# Minibinder variants against a lipoprotein-release ABC ATPase

A loop proline, flanked by a leucine and a histidine, is the landmark of this site on the target, the ATPase component of an ABC-type transport system involved in lipoprotein release. All structures and binding effects described here are computed, not measured.

Target sequence: MADVEIQLKGVRKVYGKGEAAFEALKGIDLEVQKGEYIAITGRSGSGKSTLMHVIGCLDSLTDGKYYLEGQDVSKLSDDDLARIRNRKIGFVFQAFNLLPHLNLLEQVMVPMYYAGITGNKAKNKAMEALDRVGLSSKWHRHATQISGGEMQRVAIARAIVMDPGLLLADEPTGNLDTATSDQVMDIFQELNKSGSTVVLVTHEIDVASRAKRIVHLKDGLIEYEESKA

Starting minibinder, 77 residues: QEEEDEILEGEEGREAGMEYLKGAMELLIDEAERLEFDKAQKEQYKNALRELKFYLFIRKWPEVKERRERVIEYLSQ

Modelled complex:
């Protein structure tokens, strides 16, 4: 209880105005403890992507409260939210989002540039992140020279380079075969064992089953939750 | 420890990082305006342009912001 990573209280998100308005989140109450590994599931239109974007400080809530590590982030400025995203949140997306003309080391350094971190210490940190995903020997390669599974591992290295407490993953294995998916998901499990909080959005039951807690969304609301012992 | 100190050190380091990322965005925009892309390339560049915005105060460069928006619209067709 004292170590809450995420606390959502009655969070609503409405897009548009008047008759065209669409309420994507209709009052979400959710607590995620530091070091938890949860999955959020639901059909298209359930609100899971909207919830992920609110949690990730990529979109603002319309009503309710959001506390990240005990800090009320509901009304922060865009600049403060950007600093939170850079320092506290790591993102891994289904589309690998690698920049086509950067080598793998440069890919991992991108969040560090925003923070003003450059030079040899920055390169060493990025190499350590690549090593954690098994790619330090390939630092000089470009996205076209590696597999989709390796691309996703680079995206994970980029997500962890700033040592965020919270990792958000949106369908991180959706483009991968089963064996490659298992390799990627093993990395998330190791990151969680090291203390990172993991929030995973997926429609794949085998992927969701890696989490100890599964939150099911339907029509902008939490429908039910499952827990494993 | 030293990396947290580097994060806190200076506006000069932040400005240099922002200029590097602006240059990367301009390169993606230039390529998208000049080259014909297949569907996979369109998606790759669109995603890269969207992601780079998370690391930039793009309002500082209104011409780049406008060109990015037009290119993303093209890449979404």
């Amino acid at each position: 209880m004292a170590d809450v990573e995420i606390q959502l209280k009655g969070v609503r998100k409405v897009y548009g105005k008047g008759e065209a308005a669409f309420e994507a989140l209709k009052g979400i109450d959710l607590e995620v403890q530091k070091g938890e590994y949860i999955a959020i599931t639901g059909r298209s239109g359930s609100g899971k992507s909207t919830l992920m974007h609110v949690i990730g400080c990529l979109d603002s809530l319309t009503d309710g409260k959001y506390y990240l590590e005990g800090q009320d982030v509901s009304k922060l400025s865009d600049d403060d939210l950007a600093r939170i995203r850079n320092r506290k949140i790591g993102f891994v997306f289904q589309a690998f989002n690698l920049l086509p003309h950067l080598n793998l080391l440069e890919q991992v350094m991108v969040p560090m540039y925003y923070a003003g971190i450059t030079g040899n210490k920055a390169k060493n940190k990025a190499m350590e992140a690549l090593d954690r995903v098994g790619l330090s020997s390939k630092w000089h390669r470009h996205a076209t020279q590696i597999s989709g599974g390796e691309m996703q591992r680079v995206a994970i290295a980029r997500a962890i380079v700033m040592d965020p407490g919270l990792l958000l993953a949106d369908e991180p294995t959706g483009n991968l075969d089963t064996a490659t998916s298992d390799q990627v998901m093993d990395i998330f499990q190791e990151l969680n064992k090291s203390g990172s909080t993991v929030v995973l959005v997926t429609h794949e039951i085998d992927v969701a089953s890696r989490a100890k807690r599964i939150v099911h969304l339907k029509d902008g609301l939490i429908e039910y939750e499952e827990s494993k012992a | 420890q030293e990396e947290e100190d580097e994060i806190l050190e200076g506006e000069e380091g932040r400005e240099a990082g922002m200029e590097y990322l602006k240059g990367a965005m301009e390169l993606l925009i230039d390529e998208a305006e000049r080259l014909e892309f297949d569907k996979a390339q369109k998606e790759q560049y669109k995603n890269a342009l969207r992601e780079l915005k998370f690391y930039l105060f793009i309002r500082k460069w209104p011409e780049v912001k406008e060109r990015r928006e037009r290119v993303i619209e093209y890449l979404s067709q």

In the starting model, the binder's first helix lies against target Pro100, His101, Tyr113 and Tyr114. Its second helix meets target Leu58, Asn97, Leu99, Pro100 and Arg158, and the following loop reaches target Asp78, Asp79, Val110 and Pro111. Each mutant is made from the incumbent, the best design so far, and compared with it.

## G17K and Y20H

Adding G17K and Y20H to the binder is predicted to weaken binding, so neither is kept. Both sit in the first helix, where Gly17 grazes target Tyr113 and Tyr20 rests against it. The mutant has no reliable modelled placement. Lysine may crowd the spot, or histidine may cover the target's ring less well, but the effects cannot be separated.

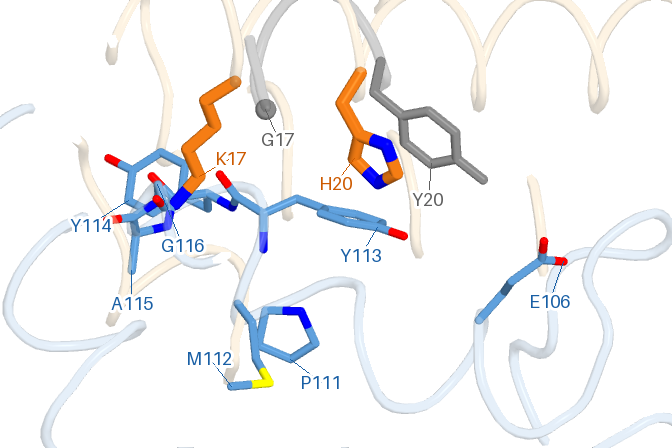
G17K and Y20H overlaid on the earlier pose, with old side chains gray, new ones orange and target residues, including Tyr113 and Tyr114, blue. Throughout, dashed lines are the polar contacts of just the one model drawn; the text goes by what most predictions agree on, which may be fewer bonds.

## E3R, A24M and A48L

The E3R, A24M and A48L mutant is one to drop, with worse predicted binding. Binder Glu3, in the opening loop, has no lasting contact. The binder's helical Ala24 skims target His101, and its Ala48 skims target Leu99 and Pro100. Larger side chains might not fit there, though the mutant yields no dependable pose to show it.

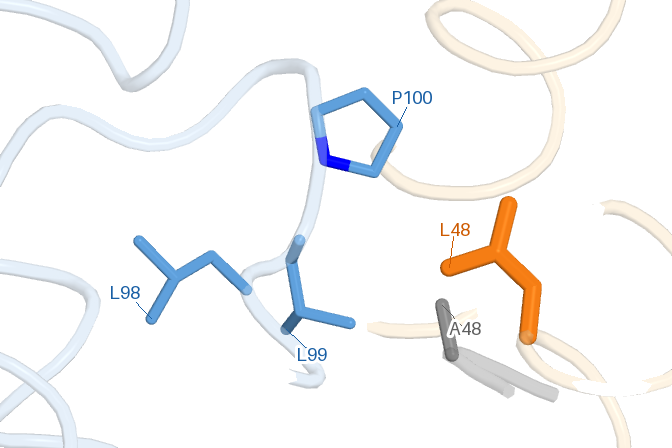
A48L overlaid on the earlier pose, beside target Leu98, Leu99 and Pro100.

## E2D and L52M

Consider E2D with L52M. The pair is expected to hurt binding and is set aside. Binder Glu2 has no regular partner, while Leu52 in the second helix sits against target Leu99. Flexible methionine may fit there less snugly than branched leucine, but the mutant's placement is uncertain and neither change is tested alone.

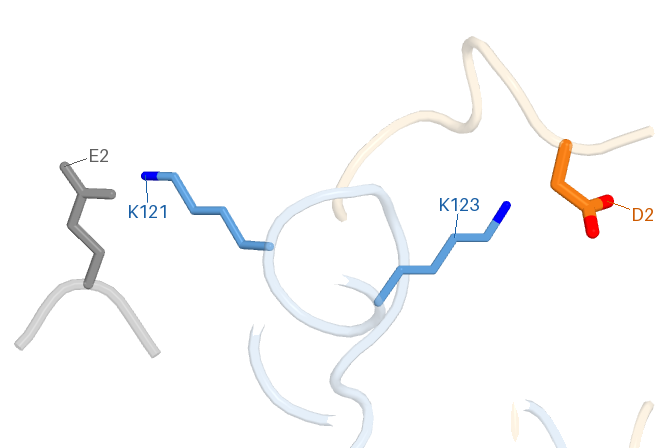
E2D overlaid on the earlier pose, with target Lys121 and Lys123.

## E2I and Y45F

As for E2I with Y45F, modelled binding is looser and the incumbent stays. Glu2 lies in the binder's opening loop, whereas Tyr45 in its second helix leans on target Pro100. Phenylalanine keeps the ring but lacks the hydroxyl, which may matter. With paired changes and no trustworthy pose, that remains a guess.

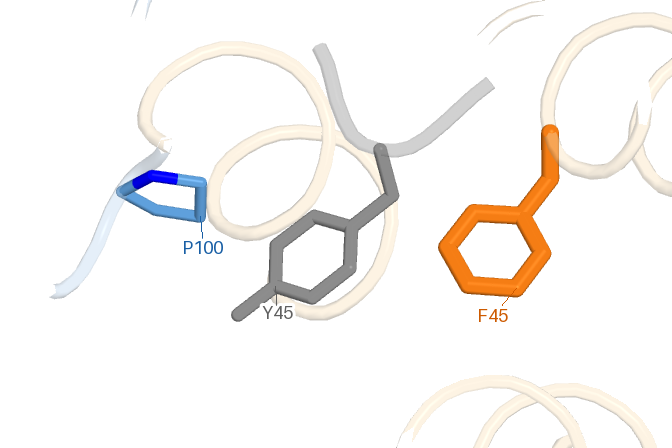
Y45F overlaid on the earlier pose, next to target Pro100.

## E51D

Adding E51D is predicted to make binding weaker, and the change is rejected. Glu51 in the binder's second helix forms a salt bridge with target Arg158. Aspartate carries the same charge on a shorter arm and may not reach as well, although the mutant cannot be placed with confidence.

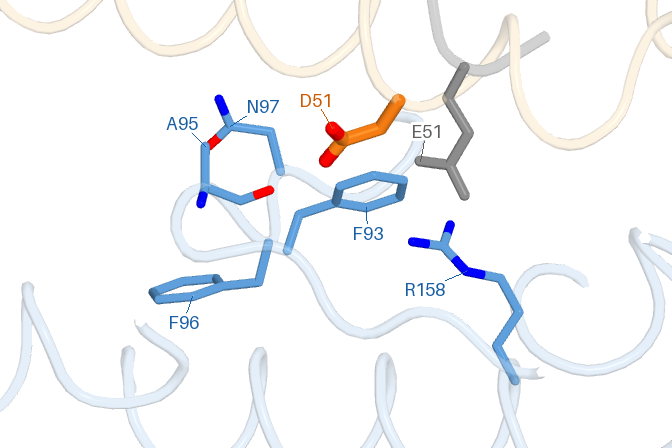
E51D among target Phe93, Asn97 and Arg158.

## E51F

The E51F mutant is a keeper, with better predicted binding, and becomes the incumbent. The salt bridge gives way to a ring lying against target Phe93, Asn97 and Arg158. Elsewhere, binder Phe57 gains target Ala82, and binder Leu21 loses target Tyr113. An aromatic ring can pair with arginine's flat, charged group while covering nonpolar neighbours, which probably suits this patch better than a carboxylate does.

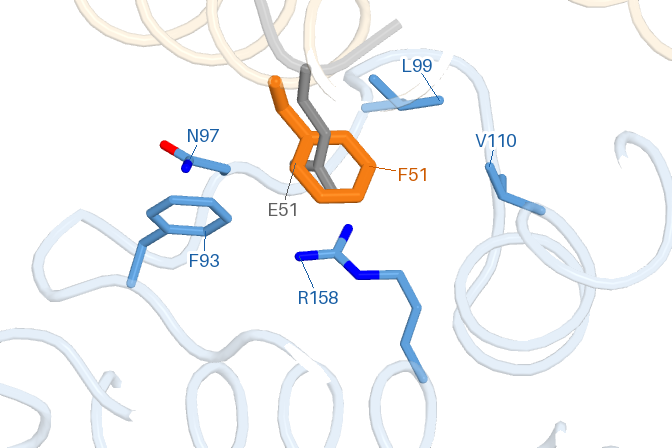
E51F with target Phe93, Asn97, Leu99 and Arg158.

## F57V

Take F57V next. It leaves predicted binding about the same and is not adopted. In the loop after the binder's second helix, Phe57 touches target Asp78 and Ala82, while valine touches Asp78 and Asp79. A large ring seems to offer little extra at this acidic edge.

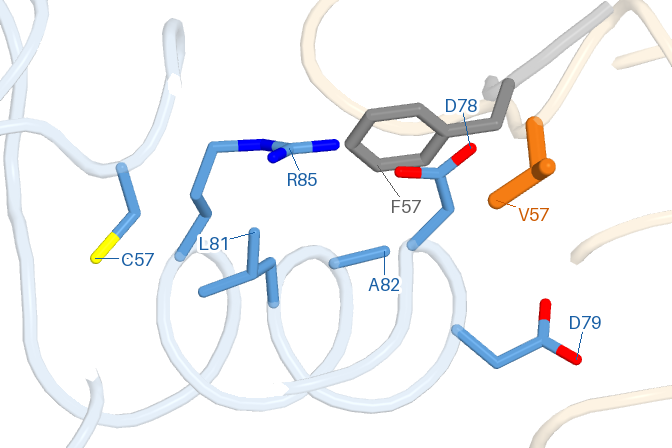
F57V near target Asp78, Asp79 and Ala82.

## A24Q

With A24Q, the binder is modelled to hold the target more tightly, and the change carries forward. Ala24 in the incumbent's first helix has no consistent contact, and glutamine just reaches target Leu102. The added length may help, but so light a touch does not fully explain the gain.

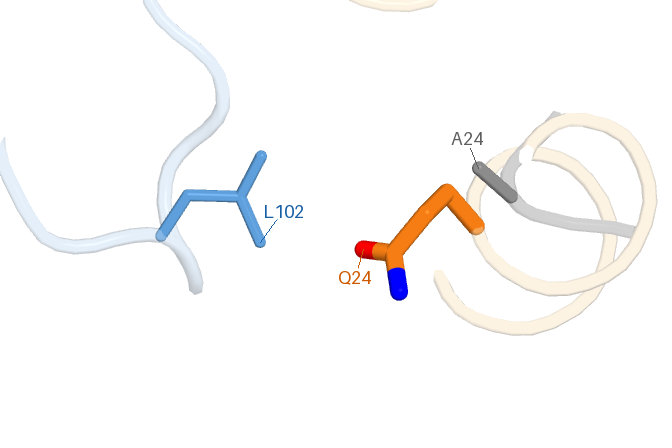
A24Q beside target Leu102.

## M18V

Adding M18V should make little difference to predicted binding, so methionine stays. Either side chain at this first-helix position rests on target Tyr114. The contact appears to accept nonpolar groups of quite different shapes.

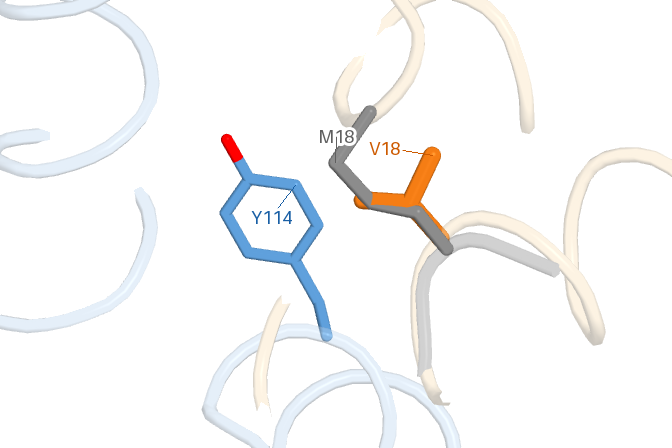
M18V beside target Tyr114.

## L28F, A48I and F54L

The L28F, A48I and F54L mutant is dropped, as its computed binding is worse. In the first helix, binder Phe28 keeps leucine's contact with target Pro100 and adds Leu99. In the second, position 48 shifts from target Leu99 to Asn97. Binder Leu54 keeps target Leu58 and adds Phe91, but the backbone hydrogen bond to target Arg85 is gone.

Binder Gln44 and Tyr45 also leave target Pro100, and binder Asn47 moves from target Asn97 to Ala95. Binder Phe51 and Phe57 gain target Phe93 and Tyr114, respectively. The second helix may have resettled at the expense of the proline contacts, though no single change can be blamed.

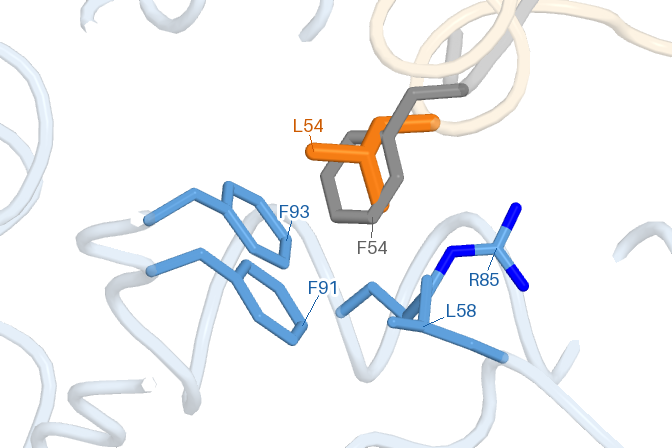
F54L with target Leu58, Arg85, Phe91 and Phe93.

## Y20Q

Consider Y20Q. It is predicted to hurt binding and is discarded. Glutamine in the first helix still meets target Tyr113, and binder Asp5 gains a hydrogen bond to the backbone of target Lys121. A broad tyrosine ring probably covers the target's ring better than a flexible amide does, which also fits the earlier mutant containing histidine here.

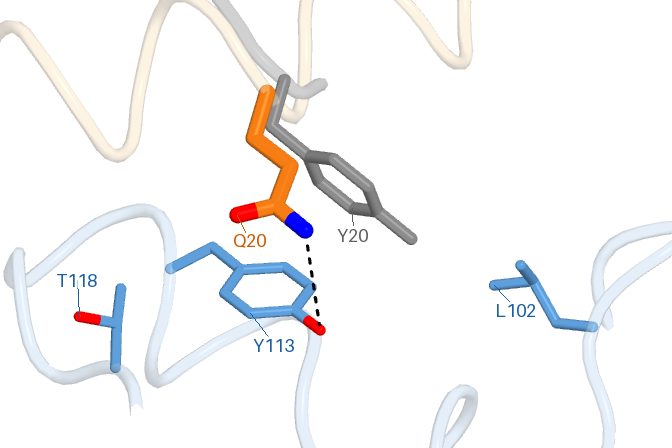
Y20Q with target Leu102, Tyr113 and Thr118.

## E11M, Y45E and F51L

As for E11M, Y45E and F51L together, modelled binding is far looser and the incumbent stands. Binder position 11 has no stable contact either way. Binder Tyr45 covers target Pro100 and hydrogen-bonds to His101, whereas glutamate only brushes the proline. Binder Leu51 retains target Asn97 and Arg158 and adds Leu99. Binder Gln44 also loses target Pro100, and binder Tyr55 loses target Tyr114. The missing tyrosine ring is a plausible cause, but F51L may contribute.

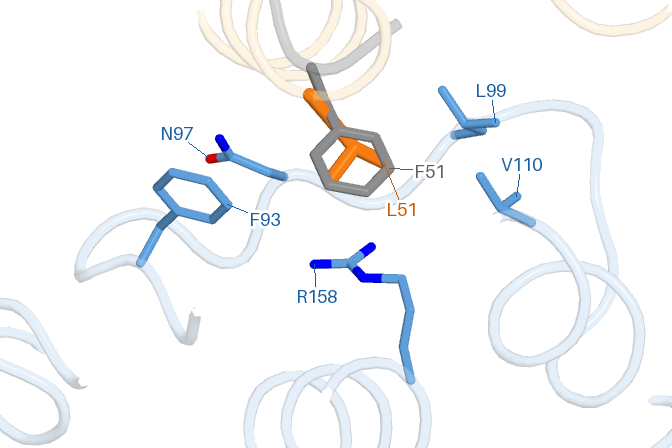
F51L with target Phe93, Asn97, Leu99 and Arg158.

## I7D and Q44I

Adding I7D and Q44I is expected to make binding tighter, and both enter the incumbent. At this stage neither residue at binder loop position 7 holds a persistent contact. In the second helix, Ile44 lies on target Pro100 as glutamine does, and its hydrocarbon may match the proline ring better. Binder Phe57 also gains target Tyr114, and binder Arg59 forms a salt bridge with target Asp79. The credit belongs to the pair.

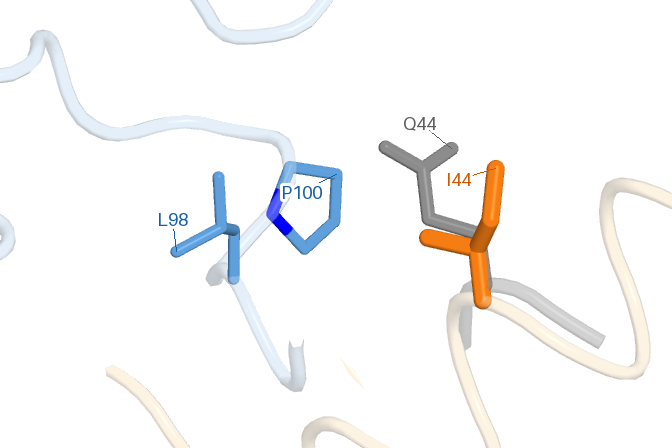
Q44I beside target Leu98 and Pro100.

## Y45K

The Y45K mutant is dropped, with far worse predicted binding. Binder Tyr45 lies over target Pro100 and hydrogen-bonds to His101, and lysine keeps neither interaction. This lone change shows how much the position matters. Aromatic faces stack well on proline, and the setbacks in mutants containing phenylalanine or glutamate here are consistent with a need for both ring and hydroxyl.

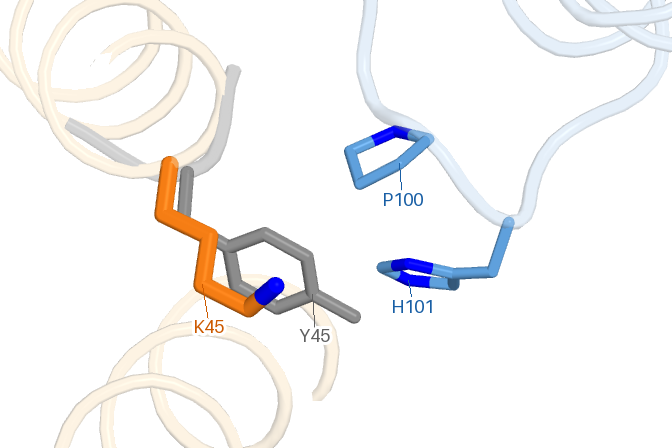
Y45K with target Pro100 and His101.

## Q24K and L52F

Take Q24K with L52F. Together they hurt computed binding and are not kept. Binder Lys24 meets target Leu102 more fully than glutamine does, and binder Phe52 stays on target Leu99. Binder Arg14 gains packing and a hydrogen bond with target Tyr114, and binder Leu21 gains target Val110. However, binder Phe57 loses target Tyr114, and binder Arg59 loses its bridge to target Asp79. The bulkier ring may displace the nearby loop, but the contacts do not settle the cause.

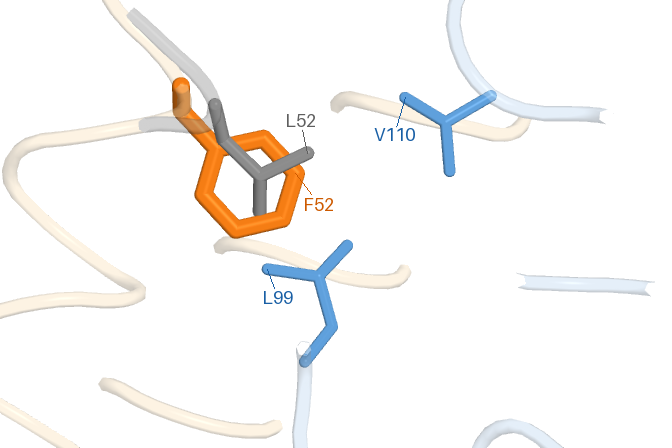
L52F with target Leu99 and Val110.

## R59K

With R59K, predicted binding is much like the incumbent's, so arginine stays. The salt bridge from this binder loop position moves from target Asp79 to Asp78, while binder Phe57 trades target Tyr114 for Asp78. Either positive side chain seems able to serve the adjacent acids.

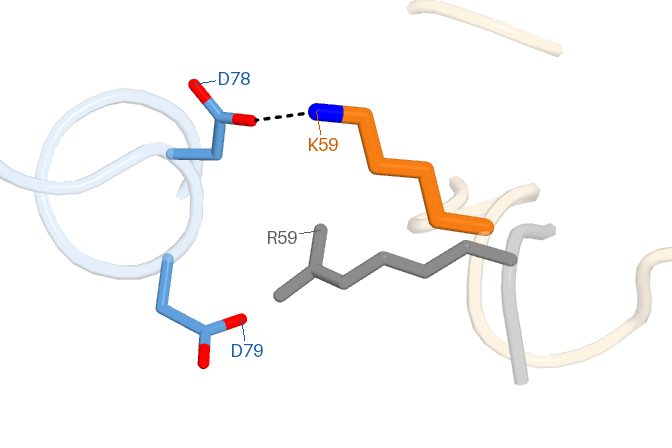
R59K with target Asp78 and Asp79.

## F57D

Adding F57D is predicted to leave binding about the same, and the incumbent is retained. Binder Phe57 touches target Asp79, Ala82 and Tyr114. Aspartate gives up that packing and puts a negative charge near target Asp79. The contacts do not explain the lack of a penalty, though the result agrees with F57V in suggesting a tolerant position.

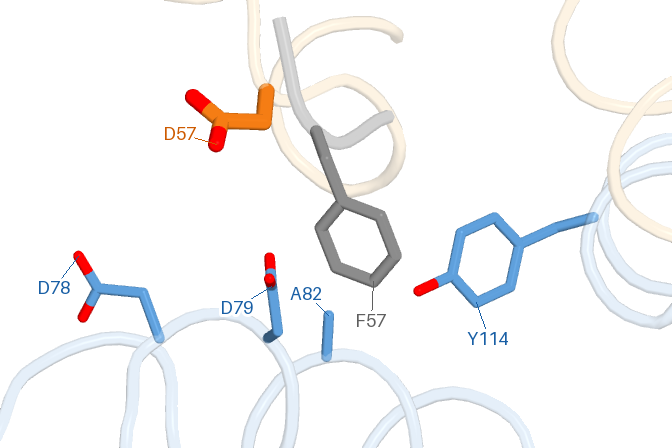
F57D with target Asp78, Asp79, Ala82 and Tyr114.

## F54M, L56S and F57D

The F54M, L56S and F57D mutant is a keeper, predicted to bind better, and all three changes carry forward. Binder Met54 keeps target Leu58 and Phe93 and adds Phe91, though the backbone hydrogen bond to target Arg85 is lost. Binder Ser56 lightly touches target Tyr114, where leucine has no settled contact. Binder Asp57 replaces the ring's packing with a hydrogen bond to that tyrosine, while sitting near the like charge of target Asp79.

Since F57D alone is neutral, the gain presumably requires one or both of its companions. Methionine's flexibility may let it settle among the target's strand phenylalanines.

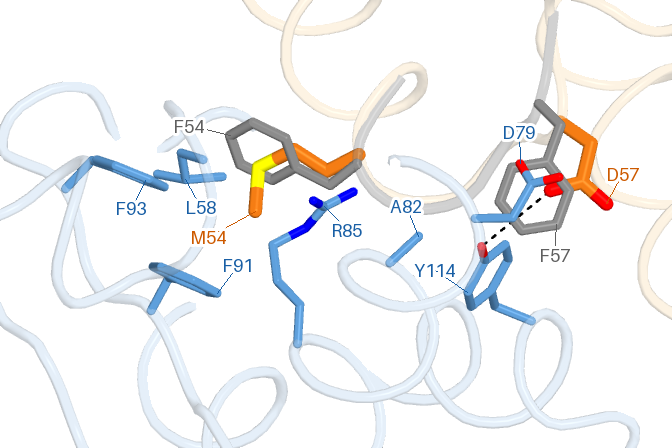
F54M and F57D with target Leu58, Asp79, Phe91, Phe93 and Tyr114.

## The resulting design

The best design carries I7D, A24Q, Q44I, E51F, F54M, L56S and F57D. Its predicted binding is far better than the start's, and its interface is modelled with confidence.

Final sequence: QEEEDEDLEGEEGREAGMEYLKGQMELLIDEAERLEFDKAQKEIYKNALRFLKMYSDIRKWPEVKERRERVIEYLSQ

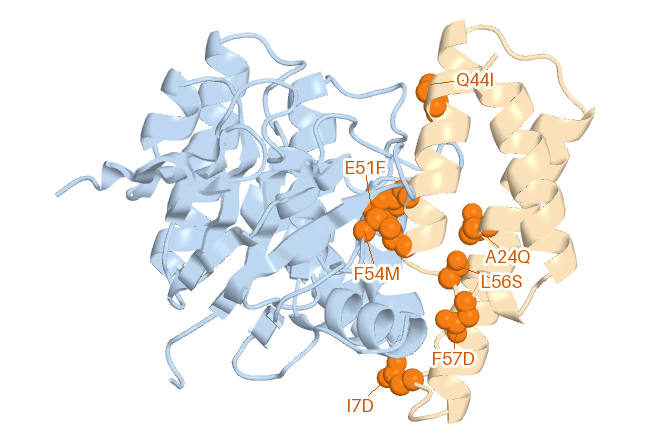
The whole final complex, with the target pale blue, the binder pale orange and side chains that differ from the start as orange spheres.

## What this target wants

The predictions favor a largely nonpolar binder face with well-placed aromatic rings. The clearest cases are binder Tyr45 on target Pro100 and His101, binder Phe51 against target Asn97 and Arg158, and binder Tyr20 on target Tyr113. Glutamine is also preferred to alanine at binder position 24.

With support only from combined changes, they favor binder Ile44 on target Pro100, binder Met54 among target Leu58, Phe91 and Phe93, and binder Ala48 and Leu52 against target Leu99. Other binder positions allow more freedom: 18 takes methionine or valine, 59 takes arginine or lysine, and 57 accepts aromatic, aliphatic or acidic side chains.

The predictions argue against a charge at binder position 45, an acid at 51 even when it forms a salt bridge, and a smaller polar residue at 20. Extra bulk at 28, 48 or 52 also deserves caution, since it appears only in mutants with weaker predicted binding.